A binder for this site had to solve two chemical problems at once: covering nonpolar side chains on the target's strands and short helix, and finding polar partners for an acidic loop beside them. The target was a DUF2283 domain-containing protein from Streptomyces, and the binder was an antibody Fv. All structures and binding effects here were computed rather than measured, and may be mistaken.

Target sequence: MPQYVVTYDTGESQRIDAARVDYGPEDCVFTFYGEDGKGVAWVSISETRSVVLASALNSARATQVIR

Starting binder: VH: QVQLVQSGAEVKKPGSSVKVSCKASGGSISRYAVSWVRQAPGQGLEWMGWIIHKFGIINYAQKFQGRVIITADESSNTAYMELNSLKSEDTAVYYCAKYQSSYSSPNYRPPGPKSVIWGQGTMVTVSS VL: DIVLTQTPLSLPVSLGDQASISCRSSQSVLKSNGNTYLHWYLQKPGQSPKLLIYKVSNRASGVPDRFSGSGSGTDFTLKISRVEAEDLGVYFCSQNTEWPPVTFGAGTKLELK

Predicted starting complex, target first:
Amino acid sequence: MPQYVVTYDTGESQRIDAARVDYGPEDCVFTFYGEDGKGVAWVSISETRSVVLASALNSARATQVIR
Amino acid sequence: QVQLVQSGAEVKKPGSSVKVSCKASGGSISRYAVSWVRQAPGQGLEWMGWIIHKFGIINYAQKFQGRVIITADESSNTAYMELNSLKSEDTAVYYCAKYQSSYSSPNYRPPGPKSVIWGQGTMVTVSS
Amino acid sequence: DIVLTQTPLSLPVSLGDQASISCRSSQSVLKSNGNTYLHWYLQKPGQSPKLLIYKVSNRASGVPDRFSGSGSGTDFTLKISRVEAEDLGVYFCSQNTEWPPVTFGAGTKLELK
Repeated sequence: MPQYVVTYDTGESQRIDAARVDYGPEDCVFTFYGEDGKGVAWVSISETRSVVLASALNSARATQVIR
Repeated sequence: QVQLVQSGAEVKKPGSSVKVSCKASGGSISRYAVSWVRQAPGQGLEWMGWIIHKFGIINYAQKFQGRVIITADESSNTAYMELNSLKSEDTAVYYCAKYQSSYSSPNYRPPGPKSVIWGQGTMVTVSS
Repeated sequence: DIVLTQTPLSLPVSLGDQASISCRSSQSVLKSNGNTYLHWYLQKPGQSPKLLIYKVSNRASGVPDRFSGSGSGTDFTLKISRVEAEDLGVYFCSQNTEWPPVTFGAGTKLELK
């Protein structure tokens, strides 16, 4: 299962194990989904600097996961 | 309480451009989706596009692709919508709308009630 | 694009009546994330729209419990249990399923008989 790194405006980070992440602009949160398709975490966009795959952090480029 | 205040009404000639501003008070414009929606006289609502400035996300409805530019300025807490090559059928009230929620991160439960704050609307009239 | 068809387009009522407004989509509005992004707005005369119900059945902040939403698949309903004077105006449904575009229904005008 993929791991996502959430970085907050404070500079603090959190790792979230999830199959996928979704942000609909209307939701105001990133929703992380488990393998069963159920939500496992909700992260407010207002305090978030970035959301990236942990595997992407080993490269010079990290792409935010936004749908 | 958060409010969105839009720029004043404009009268434009066909072929020209208009840029409508949407200034937020009391909350960030850059960290939430700001939608632009228009309403022709006596008609329904038509979505034009939205921006989430913090994450560099800008999406346009296909109908307006190539004619609309949606931007934001974090320092002034203002979103903008520019519509080019104006036609008479672009005569409408233009609204900005900002989504928001009561939840803060991190949170391991579904978010609570949400709201949408709308600007007062900007009438743009395109006539020769 | 997903077309939303509202019925009726005009709904005359007396104060205190129950009102029911239908919104039918041209295809499923269930997003691949399992959420149904079907919303209801009220636009009072001379005012901007205001969110009433989001994701089928959730009341937005400050919306009274006389408003309720229901439905699934392609058929959705907004109900007002007892119409008050402040409820008059035009009701729109909207969807944001497989973005973009966001689309709106044509509106239902709730008005006094």

Numbering runs sequentially along each chain, not by an antibody scheme. Binder residues carry the label VH or VL, and unlabelled residues belong to the target.

In the starting model, VH Phe55 lay against Phe30 and Ile45, while CDR-H3 ran alongside Trp42 and hydrogen bonded to its backbone. The loop of Pro25, Glu26 and Asp27 sat between the two antibody chains, where VL His39, Tyr37 and Lys55 met its acidic groups. This design was the first lead.

In step 1, VH A33V+S105K left the Fv an equally good predicted binder, and the lead was unchanged. In CDR-H1, VH Val33 rested on Pro25 just as alanine had. In CDR-H3, VH Ser105 had only grazed Glu47, and the lysine found no lasting partner despite its complementary charge. New packing of CDR-H2 against Arg49 and Arg67 brought no evident benefit.

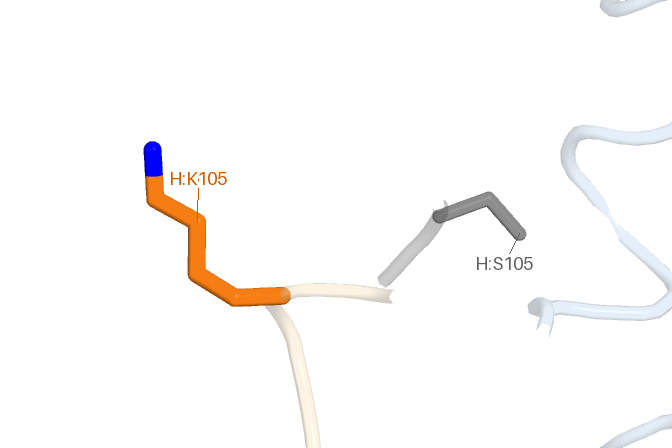
VH S105K with the old binder overlaid on the new pose, the old side chain gray and the new one orange; target residues, blue in these close-ups, are too distant to be drawn here. The close-ups each come from a single predicted structure, whose polar contacts are dashed; only those that persist from model to model count as bonds in the text.

Step 2, VH R31E+Y32R+Y103Q, was computed to reduce affinity and was dropped. In CDR-H1, VH Arg31 had formed a salt bridge with Asp9, and VH Tyr32 had covered Cys28, Ile45 and Ser46. In CDR-H3, VH Tyr103 had made a backbone hydrogen bond to Ser44. The variant could not be placed reliably. Putting an acid near Asp9 or losing aromatic cover might have hurt, but the swaps could not be judged separately.

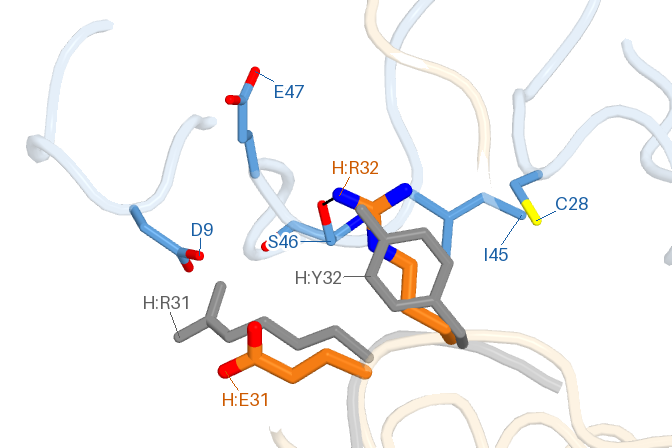
VH R31E and Y32R, with target Asp9, Cys28, Ile45, Ser46 and Glu47.

Step 3, VH F55R+N107D, was flagged as a possible affinity loss and set aside. VH Phe55, in CDR-H2, had packed against Phe30, Ile45, Thr48 and Gln64, while VH Asn107 had paired its backbone with that of Trp42. Again no trustworthy pose emerged. Aspartate can make the same backbone bond, so a charged arginine on a largely nonpolar patch was the likelier culprit, though this pair could not establish that.

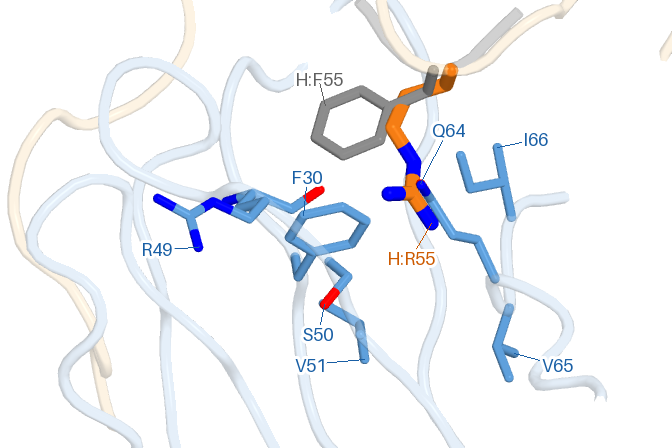
VH F55R laid onto the earlier design's pose, near target Phe30, Arg49, Gln64 and Ile66.

With VH R31N+R109Y+K114Y in step 4, the binder was expected to grip about as tightly as the current lead, which stayed. VH Asn31 still touched Ser46 but lacked the arginine's salt bridge and hydrogen bond. In CDR-H3, VH Tyr109 merely brushed Trp42, as arginine had, and VH Tyr114 exchanged a hydrogen bond to the Glu26 backbone for packing on Cys28. Either the lost polar contacts were worth little, or gains such as VH Trp50 reaching Tyr23 and Gly24 offset them.

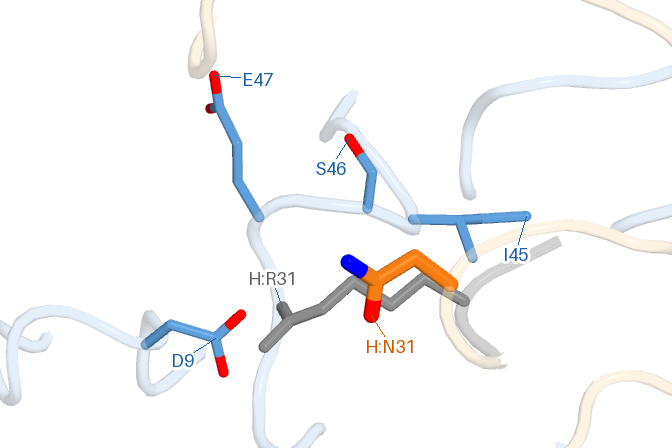
VH R31N, with target Asp9, Ile45, Ser46 and Glu47.

On the prediction for step 5, VH S105L would make binding no different, so it was not kept. Leucine made no steady contact where serine had skimmed Glu47, and a nonpolar side chain offers little unless it is buried. Elsewhere, VH Tyr103 settled against Ser44, and VL Asn33 lost its hydrogen bond to Asp22.

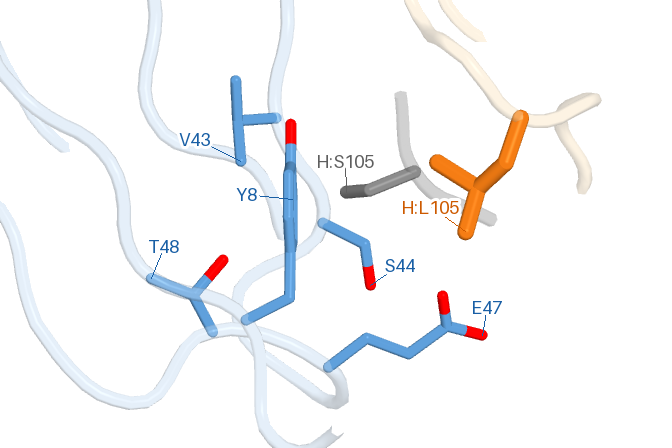
VH S105L, with target Tyr8, Val43, Ser44, Glu47 and Thr48.

In step 6, VH S105Y left the Fv about as good a binder in the model, and the lead held. The tyrosine bonded to Glu47 through its own backbone rather than its ring. VH Lys114 gained a salt bridge with Glu26, while VH Ser101 left Cys28 and VL Asn33 again lost its bond to Asp22. Charged, aliphatic and aromatic residues had all been tolerated here, suggesting that this side chain mattered little.

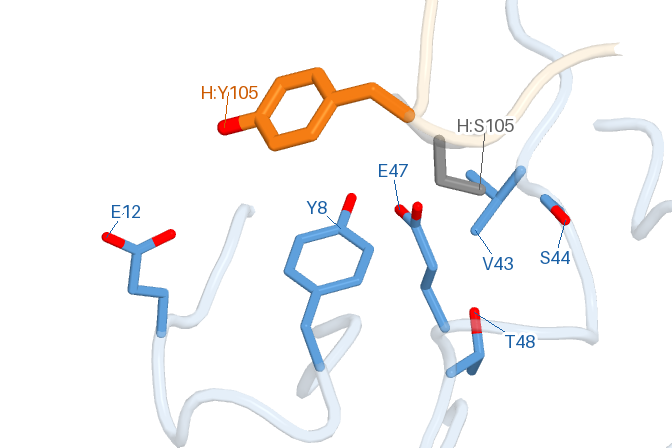
VH S105Y, with target Tyr8, Glu12, Val43, Ser44 and Glu47.

Step 7, VL N96H, was predicted to be affinity-neutral and was not adopted. This CDR-L3 asparagine had packed against Glu26, which histidine hardly reached. VL Tyr37 moved against Glu26, while the hydrogen bonds from VL His39 to Glu26 and VL Asn33 to Asp22 disappeared. The asparagine's contact seemed replaceable.

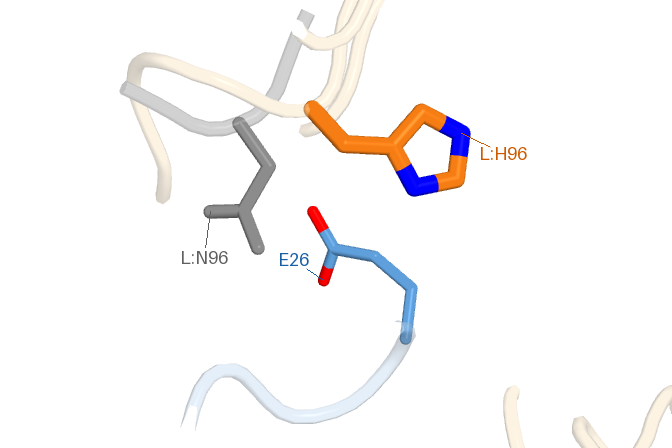
VL N96H, with target Glu26.

Step 8, VH R31G, was flagged as a possible affinity gain and became the current lead. Glycine gave up the salt bridge with Asp9 and the hydrogen bond to the Ser46 backbone, leaving only a faint touch on Ile45 and Ser46. VH Ser101 and VL Asn33 also lost contacts, so the contacts did not explain the gain. Perhaps glycine eased crowding or let CDR-H1 adopt a better shape. An exposed salt bridge can also be worth little once the cost of shedding water is paid.

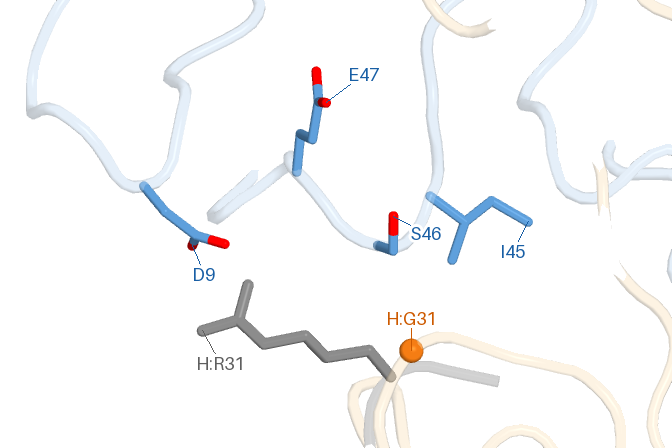
VH R31G, with target Asp9, Ile45, Ser46 and Glu47.

Once VH Y99K was made in step 9, the modelled grip was looser than the current lead's, and the swap was dropped. This CDR-H3 tyrosine had packed against Glu26. Lysine might have paired with that acid, but lay against Cys28 instead. The loop's contacts also shifted: the backbone bond to Trp42 passed from VH Asn107 to VH Pro106, and VH Pro111 left Val29 and Trp42. The ring may therefore have both covered Glu26 and helped position CDR-H3.

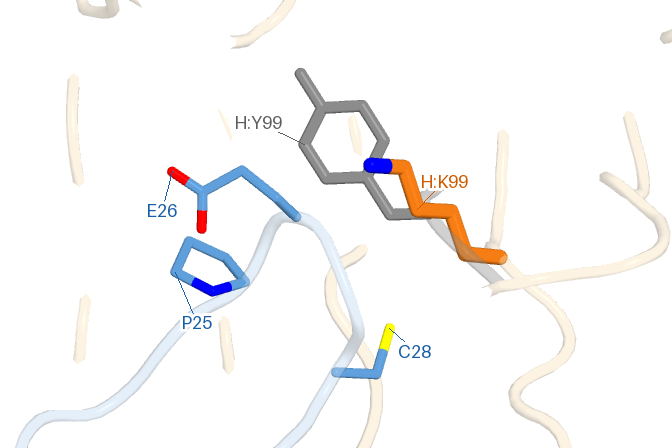
VH Y99K, with target Pro25, Glu26 and Cys28.

For step 10, the prediction was that VH G31L would weaken binding, so glycine stayed. Leucine packed against Ser46, which glycine had barely reached, and nothing else changed. A greasy side chain on a polar serine probably earned little. Glycine had now outperformed both arginine and leucine, consistent with a preference for small size or backbone freedom.

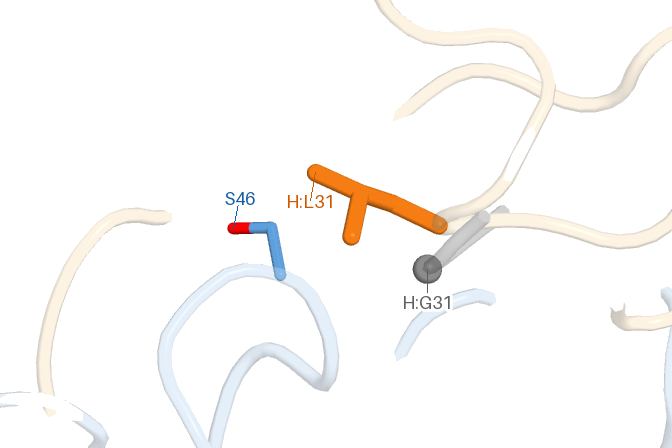
VH G31L, with target Ser46.

In step 11, VH Y99R+R109D left the Fv a far weaker predicted binder and was discarded. VH Tyr99 had covered Glu26, whereas VH Arg109 had only skirted Trp42. The variant had no dependable pose in which to read new contacts. The result agreed with step 9 in disfavoring a flexible cation in place of the ring, although adding an acid to a loop that faced an acidic site could also have contributed.

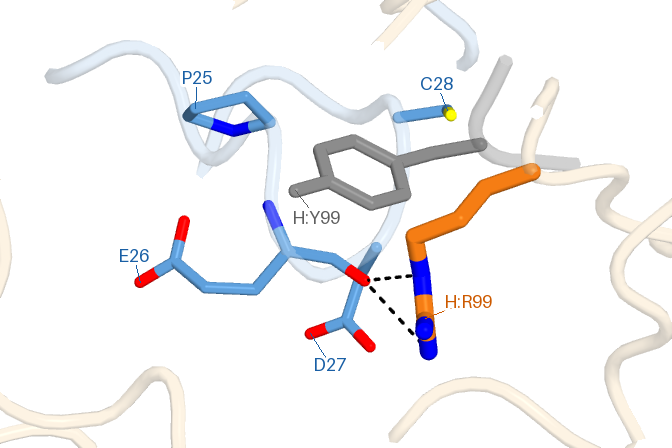
VH Y99R, with target Pro25, Glu26, Asp27 and Cys28.

Step 12, VH F55Q, was an affinity-reducing change in the model and was not kept. In the current lead, phenylalanine spanned Phe30, Ile45, Thr48 and Arg49, whereas glutamine retained only Ile45. This swap stood alone, so it supported the suspicion from step 3 that the patch needed a broad nonpolar face, which neither an amide nor a charged chain supplied.

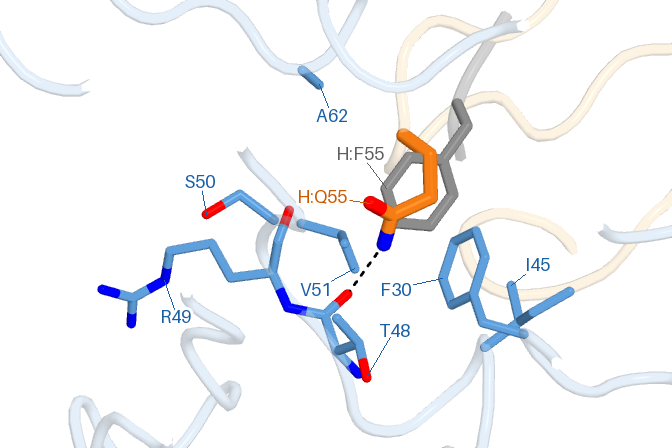
VH F55Q, with target Phe30, Ile45, Thr48 and Arg49.

Step 13, VH I57V plus VL N96K, was flagged as a possible loss of affinity, leaving the lead in place. In CDR-H2, VH Ile57 had rested on Tyr23, but the shorter valine touched Ile66 instead. VL Lys96 packed on Glu26 as asparagine had, without forming a salt bridge. VH Lys114 did gain one, with Asp27, yet this did not rescue the variant. Either swap could have been responsible.

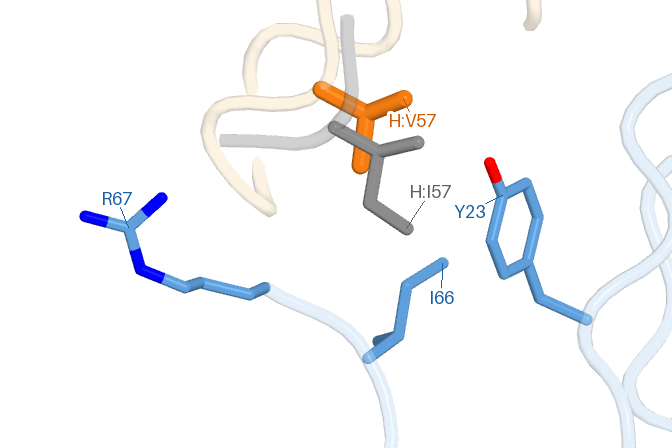
VH I57V, with target Tyr23, Ile66 and Arg67.

With VH P111T plus VL N96G in step 14, the binder was expected to grip more tightly, and this variant became the current lead. VH Pro111 had packed on Val29 and Trp42, while threonine held no steady contact. VL Gly96 kept only a slight touch on Glu26. Contacts thus shrank and did not account for the gain. A less constrained CDR-H3 or more room around Glu26 might have helped, but neither swap was tested alone.

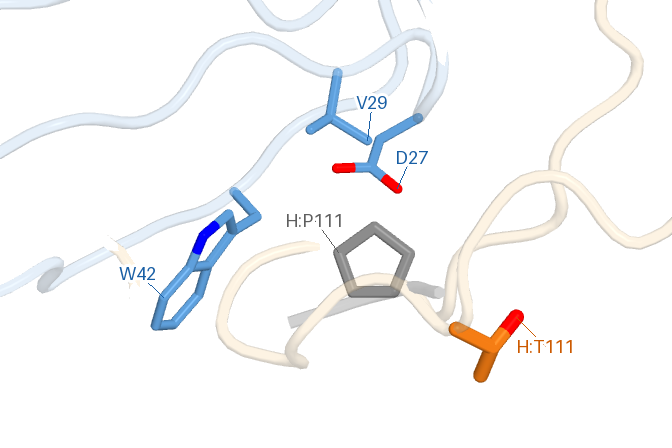
VH P111T, with target Asp27, Val29 and Trp42.

In step 15, VH Y32H+I57V+P110G was predicted to make binding much weaker and was rejected. VH His32 kept Ser46 but lost the tyrosine's contact with Cys28. VH Val57 still reached Tyr23 and added Arg67. VH Gly110 barely met Trp42, where proline had covered Asp27, Val29 and Trp42. VH Trp50 gained packing on Tyr23 and Gly24, but VH Asn59 and VL Trp99 lost Tyr23, and VH Ile52 lost Pro25. The disturbance was too widespread to assign to one swap.

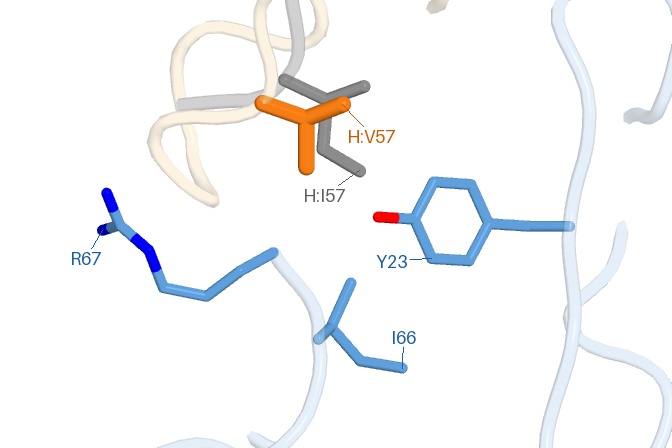
VH I57V, with target Tyr23, Ile66 and Arg67.

In step 16, VH P110G+K114I plus VL T97V left the Fv a stronger predicted binder, and it became the current lead. Glycine again surrendered most of the proline's packing. VH Ile114 packed on Glu26, where lysine had by then held no steady contact, while VL Val97 in CDR-L3, like threonine before it, had no lasting partner. VH Tyr103 now reached Val29, and VH Ser105 packed on Val43 and bonded to the Ser44 backbone. CDR-H3 may have settled better along the strand, though no single swap could be credited. Since VH P110G appeared in both this step and the previous one, its effect evidently depended on, or was outweighed by, the accompanying swaps.

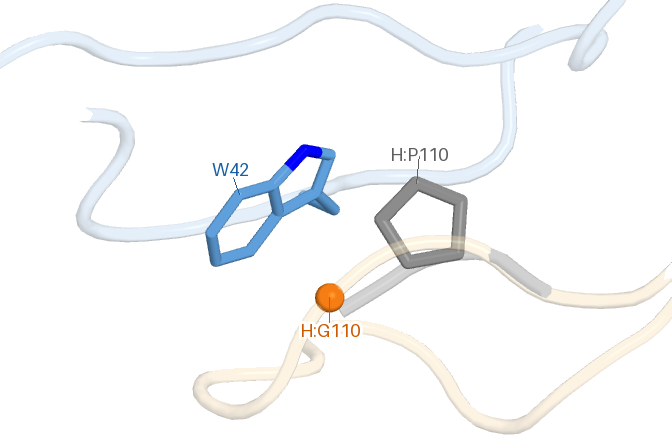
VH P110G with the old binder overlaid on the new pose, beside target Trp42.

That design was the best overall. It carried VH R31G+P110G+P111T+K114I and VL N96G+T97V, had a confidently modelled interface, and was predicted to bind far better than the start.

Final binder: VH: QVQLVQSGAEVKKPGSSVKVSCKASGGSISGYAVSWVRQAPGQGLEWMGWIIHKFGIINYAQKFQGRVIITADESSNTAYMELNSLKSEDTAVYYCAKYQSSYSSPNYRGTGPISVIWGQGTMVTVSS VL: DIVLTQTPLSLPVSLGDQASISCRSSQSVLKSNGNTYLHWYLQKPGQSPKLLIYKVSNRASGVPDRFSGSGSGTDFTLKISRVEAEDLGVYFCSQGVEWPPVTFGAGTKLELK

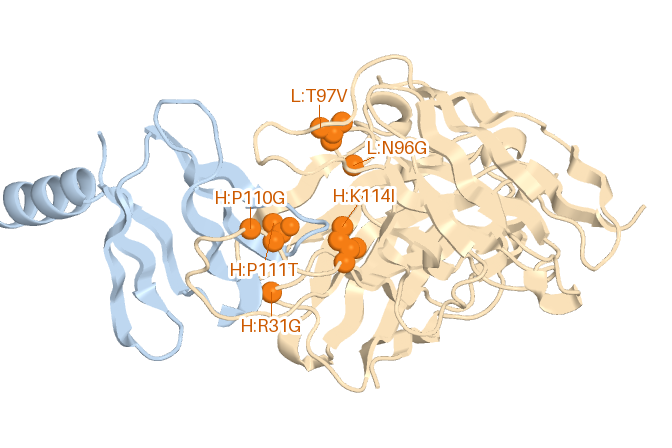
The whole final complex, with the target pale blue, the binder pale orange and the side chains that differ from the start as orange spheres.

For this target, the predictions favored aromatic rings at VH Phe55, over Phe30 and Ile45, and at VH Tyr99, against Glu26. Keeping VH Tyr32 on Cys28 and Ser46, and VH Ile57 on Tyr23, also looked prudent, although both were changed only in combination. In the final model, VH Trp50, VH Ile52 and VL Trp99 gave Pro25 nonpolar cover, and VH Asn107 paired with the Trp42 backbone. Polar partners met the acids: VH Lys54 at Asp9, VL His39 at Glu26, and VL Tyr37 and Lys55 at Asp27. Of these supporting residues, only VH Asn107 was ever swapped, and never alone.

The predictions also favored glycine at VH 31 and, within combinations, glycine at VL 96, isoleucine at VH 114 and the removal of the prolines at VH 110 and 111. Enlarging VH Ser105 brought no computed benefit. They argued against bulk at VH 31, polar replacements for the key rings, and adding a positive charge simply because a target acid lay nearby.